Student: The target is the Stage 0 sporulation protein A homolog from Bacillota: MADKILVVDDEKEIADLVALYLENENYQVFKYYNGMDALRCIEQEDLDLAILDIMLPDISGLTLCRKIREKYTQEHAAADEDVIVHSGLVLNARTHECFLNEKPLSLTPTEFSILLILCRSKGEVVSSEELFHQIWKDEYYSKNNNTITVHIRHLRAKMGDSFEHPKYIKTVWGCGYKIENDC

The starting nanobody, numbered sequentially, is: QVQLVESGGGSVQAGGSLRLSCAASGSISSINLMAWFRQAPGKGREGVAVIGINPRYADAVKGRFTISQDNAKNTLYLQMNSLKPEDTAMYYCAALVLIPFGGGFRLALYQIYWGQGTQVTVSS

In silico complex, binder last:
Amino acid sequence: MADKILVVDDEKEIADLVALYLENENYQVFKYYNGMDALRCIEQEDLDLAILDIMLPDISGLTLCRKIREKYTQEHAAADEDVIVHSGLVLNARTHECFLNEKPLSLTPTEFSILLILCRSKGEVVSSEELFHQIWKDEYYSKNNNTITVHIRHLRAKMGDSFEHPKYIKTVWGCGYKIENDC
Amino acid sequence: QVQLVESGGGSVQAGGSLRLSCAASGSISSINLMAWFRQAPGKGREGVAVIGINPRYADAVKGRFTISQDNAKNTLYLQMNSLKPEDTAMYYCAALVLIPFGGGFRLALYQIYWGQGTQVTVSS
């Protein structure tokens, strides 16, 4: 039985090259140039691997990743939580790797943990106290709340995110921080 | 970051040979695949050959072109034999980084890096 591999990129020459490399009697390659066709393939086929560009013009990479996770949830529930994709942001909780717009970000363990917690909270607001408790497992003290604010400032700077016009990390005054759940 | 610099292009008569080189520098340990693309005037860019563990070739160049690499020198080569006028194009080196994400189901992203290109002209 041939392994089923999905390849998706709106830049046709790149998708074609990856498919060319994968020419093998043991593989069945499904090659598409847009997110809607890729989504249809995900729904219709039992895929073994998906190789995709998350910057597709019609469907966000987060939507494709969610559909993949939904289809394979029974087999991959814990693994699906290890990778988070949101509007060019890609986090791997297992490896602590982070990419923004296909470029690696060098985050401290604390910065990565904050970003991961906010991404996993599905658009809900997470207070500085809750972030502190999840990261350090220690009792929250009011004298330590500036620690989270400093890390958020550094994280925003590394992401090119702005306090005034945030794309990723939004401040909810008096409450905490959030990252929107979906595009 | 990965930087790629091509060389070895030029003009040659049909039936002739050229050898293209591509020097890679920067974060090269992360590269999974190296490839040659070409773009003829007024045409879209197309893949010519790709190498990871094994080489693969577009049908139009099979048997005439050979892709290879020297990992000690971080250099990719394309040996082009039996050149035809339709091989006239700007040739680009590319490096592909495949980023697998773990778990039971495998999801891989990729980044691609491009060289500036080297011109190959084949006269009849």

Tutor: Every structure and binding effect here is a computational prediction, not a measurement.

Student: Consider V50F, N54L and A108V together. Do they raise, lower or preserve predicted binding?

Tutor: They lower it sharply. In the parent, CDR2's V50 rests on target L17 and Y21, N54 grazes Y21, and CDR3's A108 pairs its backbone with target A50 and L52. The variant has no reliable pose, and no single edit can be blamed.

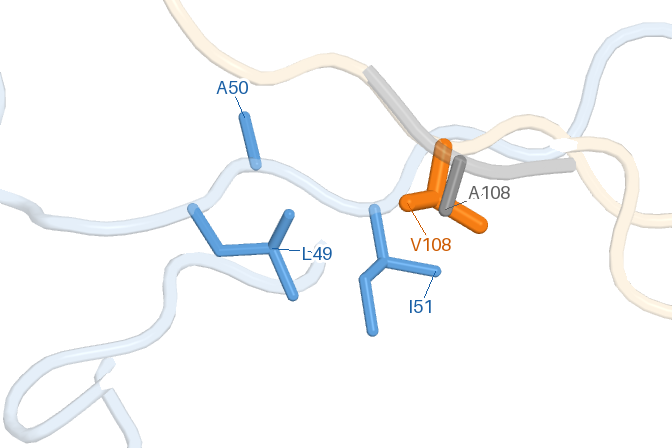
A108V beside target L49, A50 and I51, with the old side chain gray, the new orange and the target blue. The close-ups each come from a single predicted structure, whose polar contacts are dashed; the discussion ignores those that don't recur across predictions.

Student: Is V50W alone a stronger or weaker binder than the parent in the model?

Tutor: Much weaker, again without a dependable pose. Valine's spot against target L17 and Y21 probably lacks room for an aromatic ring, which could also explain the previous round.

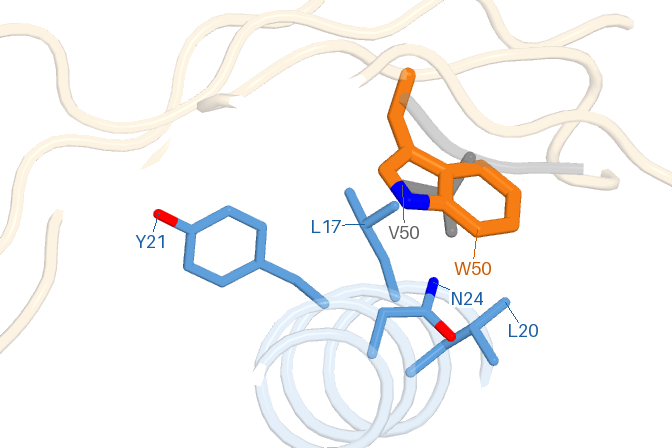
V50W with target L17, L20, Y21 and N24.

Student: What happens to predicted affinity when F101L and A108L enter CDR3?

Tutor: It rises, making this the parent. F101 only brushes target V83, whereas leucine packs against V83 and V85. L108 keeps the backbone bonds and adds contact with target L49 and I51. Both plausibly bury more hydrophobic strand surface, though their shares are unknown.

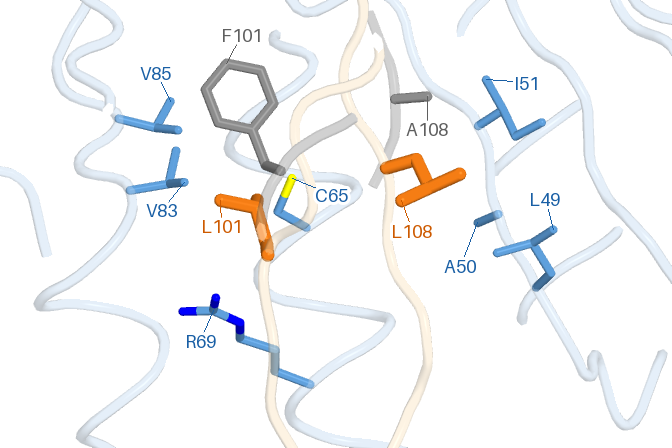
A108L and F101L among target L49, I51, V83 and V85.

Student: Assume N54F is introduced. Is binding predicted to drop?

Tutor: No, it stays level, so the parent stands. The ring turns a glancing touch on target Y21 into packing, and binder Y113 gains a hydrogen bond to target E97. Losing contacts with target P104 and F99 may offset that.

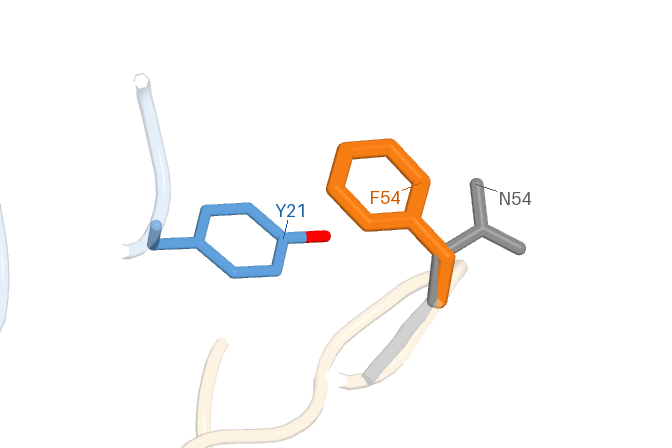
N54F next to target Y21.

Student: Hypothetically, would R56W, L108Y and I112V make the modelled binding worse or better?

Tutor: Neither, and they are set aside. CDR2's R56 lies on target L20 and Y21 and bonds to E23's backbone; tryptophan lies on L17 and L20 instead. Y108 keeps leucine's contacts, and V112 still meets target I14. Binder I53 loses its backbone bond to Y21, while L101 gains one to target R69, so effects may cancel.

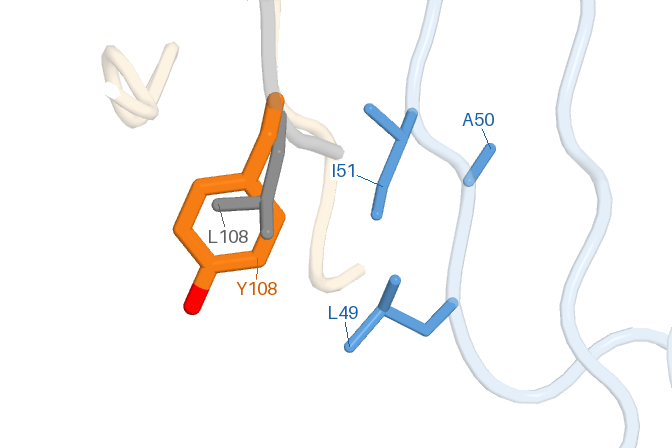
L108Y against target L49, A50 and I51.

Student: Consider G52D in CDR2. What does it do to predicted binding?

Tutor: It lowers it, and the parent stays. Glycine hardly meets target Y21, while aspartate packs against it and forms a hydrogen bond. But binder I53's backbone bond to Y21 disappears, as do CDR3 contacts with target F99 and L47. The new side chain seems to disturb more than it supplies.

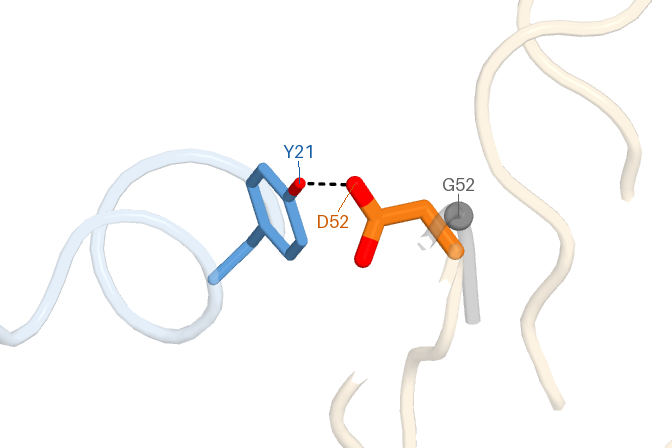
G52D beside target Y21.

Student: Is the L107V variant predicted to be stronger or weaker than the parent?

Tutor: About on par, so it isn't kept. Leucine touches target A50, L52 and C65; valine keeps the last two and trades A50 for I68. This hydrophobic patch between strand and helix apparently accepts either size.

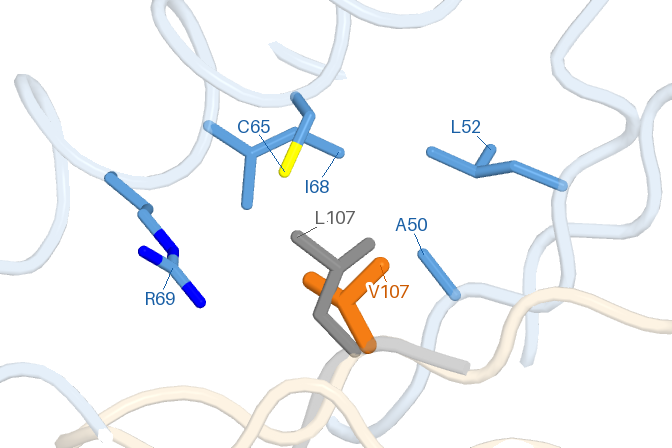
L107V with target A50, L52, C65 and I68.

Student: What happens to computed affinity with Y110L in CDR3?

Tutor: It rises, giving a new parent. Tyrosine hydrogen-bonds to target D9 and contacts I14, I51, L52 and D53. Leucine gives those up but pairs its backbone with target L52, and binder L101 gains a backbone bond to target R69. Perhaps the smaller side chain lets the loop settle closer along the target's strand.

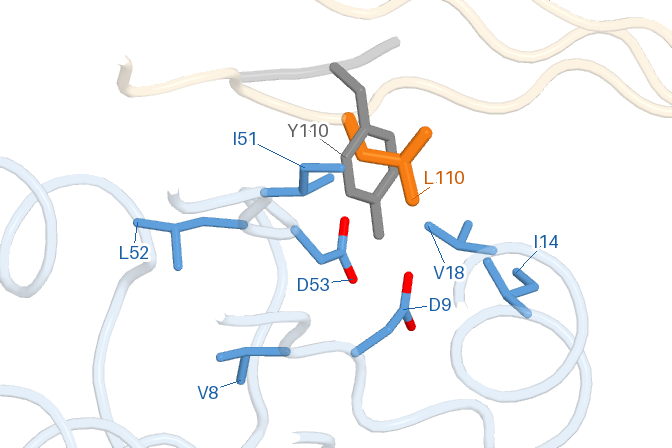
Y110L near target D9, I14, I51, L52 and D53.

Student: Assume I51P, N54S and Y57I are introduced around CDR2. Is binding predicted to drop?

Tutor: Yes, steeply, so they are discarded. The original residues only skim target Y21 or L20, and their replacements hold no lasting contact. Binder I53 and R56 also lose their hold on Y21. Proline may distort the loop, but these edits can't be separated.

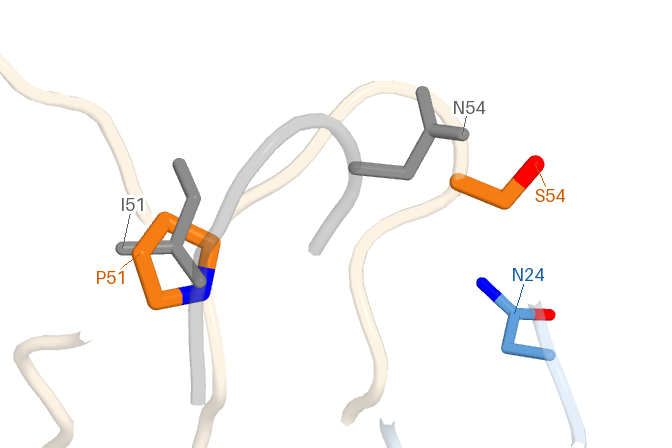
N54S and I51P near target N24, with the old binder overlaid on the new pose.

Student: Hypothetically, would L109I make predicted binding worse or better?

Tutor: Neither, leaving the parent in place. Both side chains sit against target I54, as suits two hydrophobic residues of equal size.

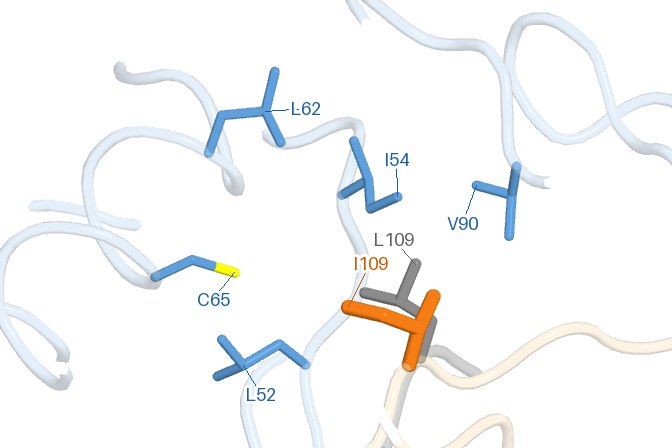
L109I with target L52, I54, L62 and C65.

Student: Consider R56Q together with L109I. Do they raise, lower or preserve predicted binding?

Tutor: They preserve it, and neither is adopted. Glutamine retains arginine's packing on target L20 and Y21 and adds a hydrogen bond to N24, a natural pairing of amides. The pose shifts, and I109 reaches target L52 as well as I54. The extra contacts bring no clear gain.

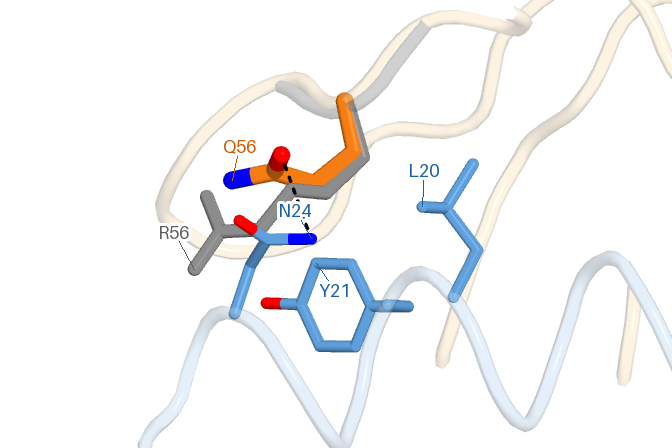
R56Q with target L20, Y21 and N24, the old binder overlaid on the new pose.

Student: Is a variant with R56Q, L107V and L108F expected to bind more strongly or more weakly than the parent?

Tutor: More strongly, and it becomes the parent. Q56 again bonds to target N24. V107 drops target A50 but holds L52, C65 and I68. F108 keeps the backbone pairing and target L49, while losing I51. The first two edits looked neutral earlier, which hints at phenylalanine or the combination, but the contacts don't settle it.

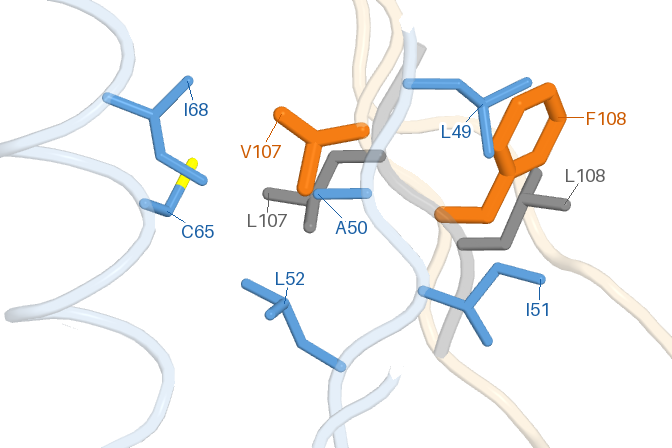
L108F and L107V along target L49, A50, L52, C65 and I68.

Student: What happens to predicted affinity when L96P and F105L go into CDR3?

Tutor: It falls a long way, so the parent remains. F105 spreads across target L47, D48, L49, I68 and Y72, whereas leucine reaches only I68. Position 96 merely swaps a faint touch on target V18 for one on L17. The lost ring is a plausible cause, though proline could also bend the loop's base.

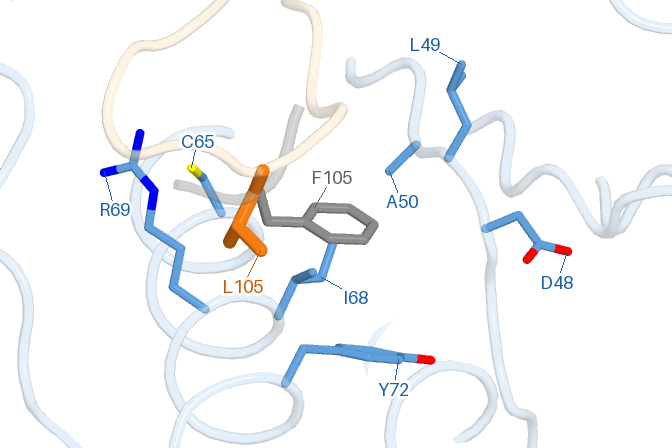
F105L among target D48, L49, I68 and Y72.

Student: Assume Q56R, V107L and F108S are introduced. Is binding predicted to drop?

Tutor: Yes, and they aren't carried forward. R56 trades the bond to target N24 for one to E23's backbone, L107 trades target I68 for A50, and binder N54 loses its bond to target E25. S108 keeps the backbone pairing but no longer covers target L49. Since two edits restore earlier residues, I suspect the small polar serine, though it isn't isolated.

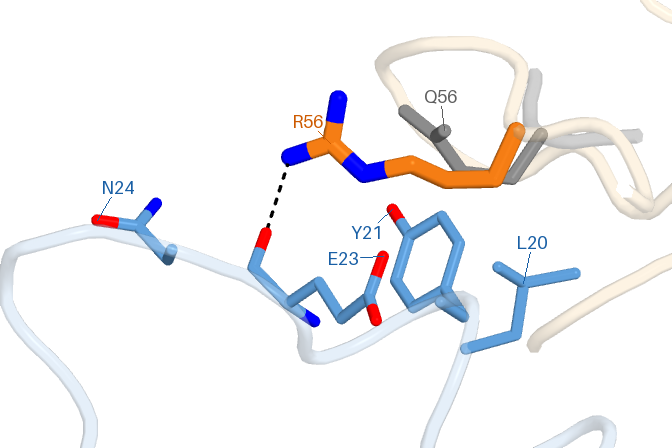
Q56R with target L20, Y21, E23 and N24.

Student: Hypothetically, would G52P and L96W make the modelled binding worse or better?

Tutor: Far worse, so the parent holds. Both turn light touches into packing: P52 on target Y21, and W96 on target I14, L17 and V18. Yet framework F37 and R45 lose packing on target I14 and E13 respectively, and binder I53 again loses its bond to Y21. Either edit might push the binder off its seat on that helix.

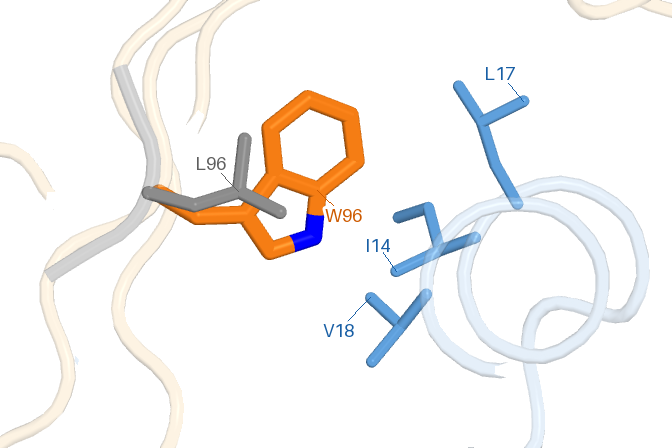
L96W facing target I14, L17 and V18.

Student: Which design is best overall?

Tutor: The round twelve design, carrying R56Q, F101L, L107V, A108F and Y110L. Its predicted binding is far better than the start's, with a confidently modelled interface: QVQLVESGGGSVQAGGSLRLSCAASGSISSINLMAWFRQAPGKGREGVAVIGINPQYADAVKGRFTISQDNAKNTLYLQMNSLKPEDTAMYYCAALVLIPLGGGFRVFLLQIYWGQGTQVTVSS

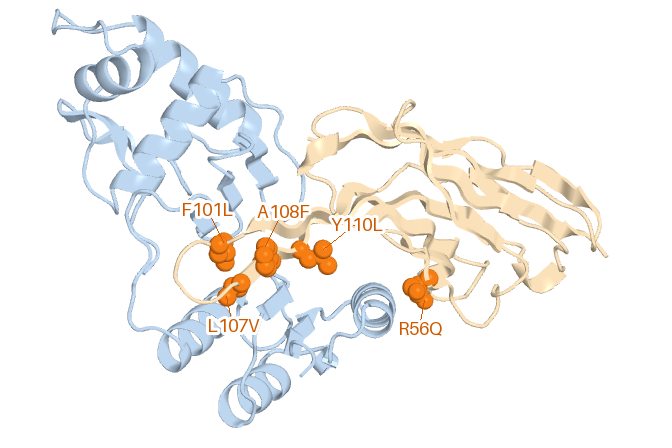
The final complex, with the target pale blue, the binder pale orange and changed side chains as orange spheres.

Student: What does this target want from a binder?

Tutor: The predictions favor a CDR3 that lies along the target's strand, with the backbones of binder 106, 108 and 110 bonded to target A50 and L52. Around that pairing they favor hydrophobic side chains: phenylalanine at 105, valine or leucine at 107, a large residue at 108 over target L49, leucine or isoleucine at 109, and leucine at 101. At 110, leucine is preferred to tyrosine.

On the target helix from E13 to E25, the best model uses binder F37 for packing, R45 for a salt bridge to E13, and a compact V50 against L17 and Y21. Glycine at 52 goes with an intact backbone bond from binder I53 to Y21. Position 56 is more tolerant, with glutamine reaching target N24.

The predictions argue against aromatics at 50 and against replacing G52. Less certainly, because those edits came in groups, they disfavor proline at 51 or 96, tryptophan at 96, leucine at 105 and serine at 108.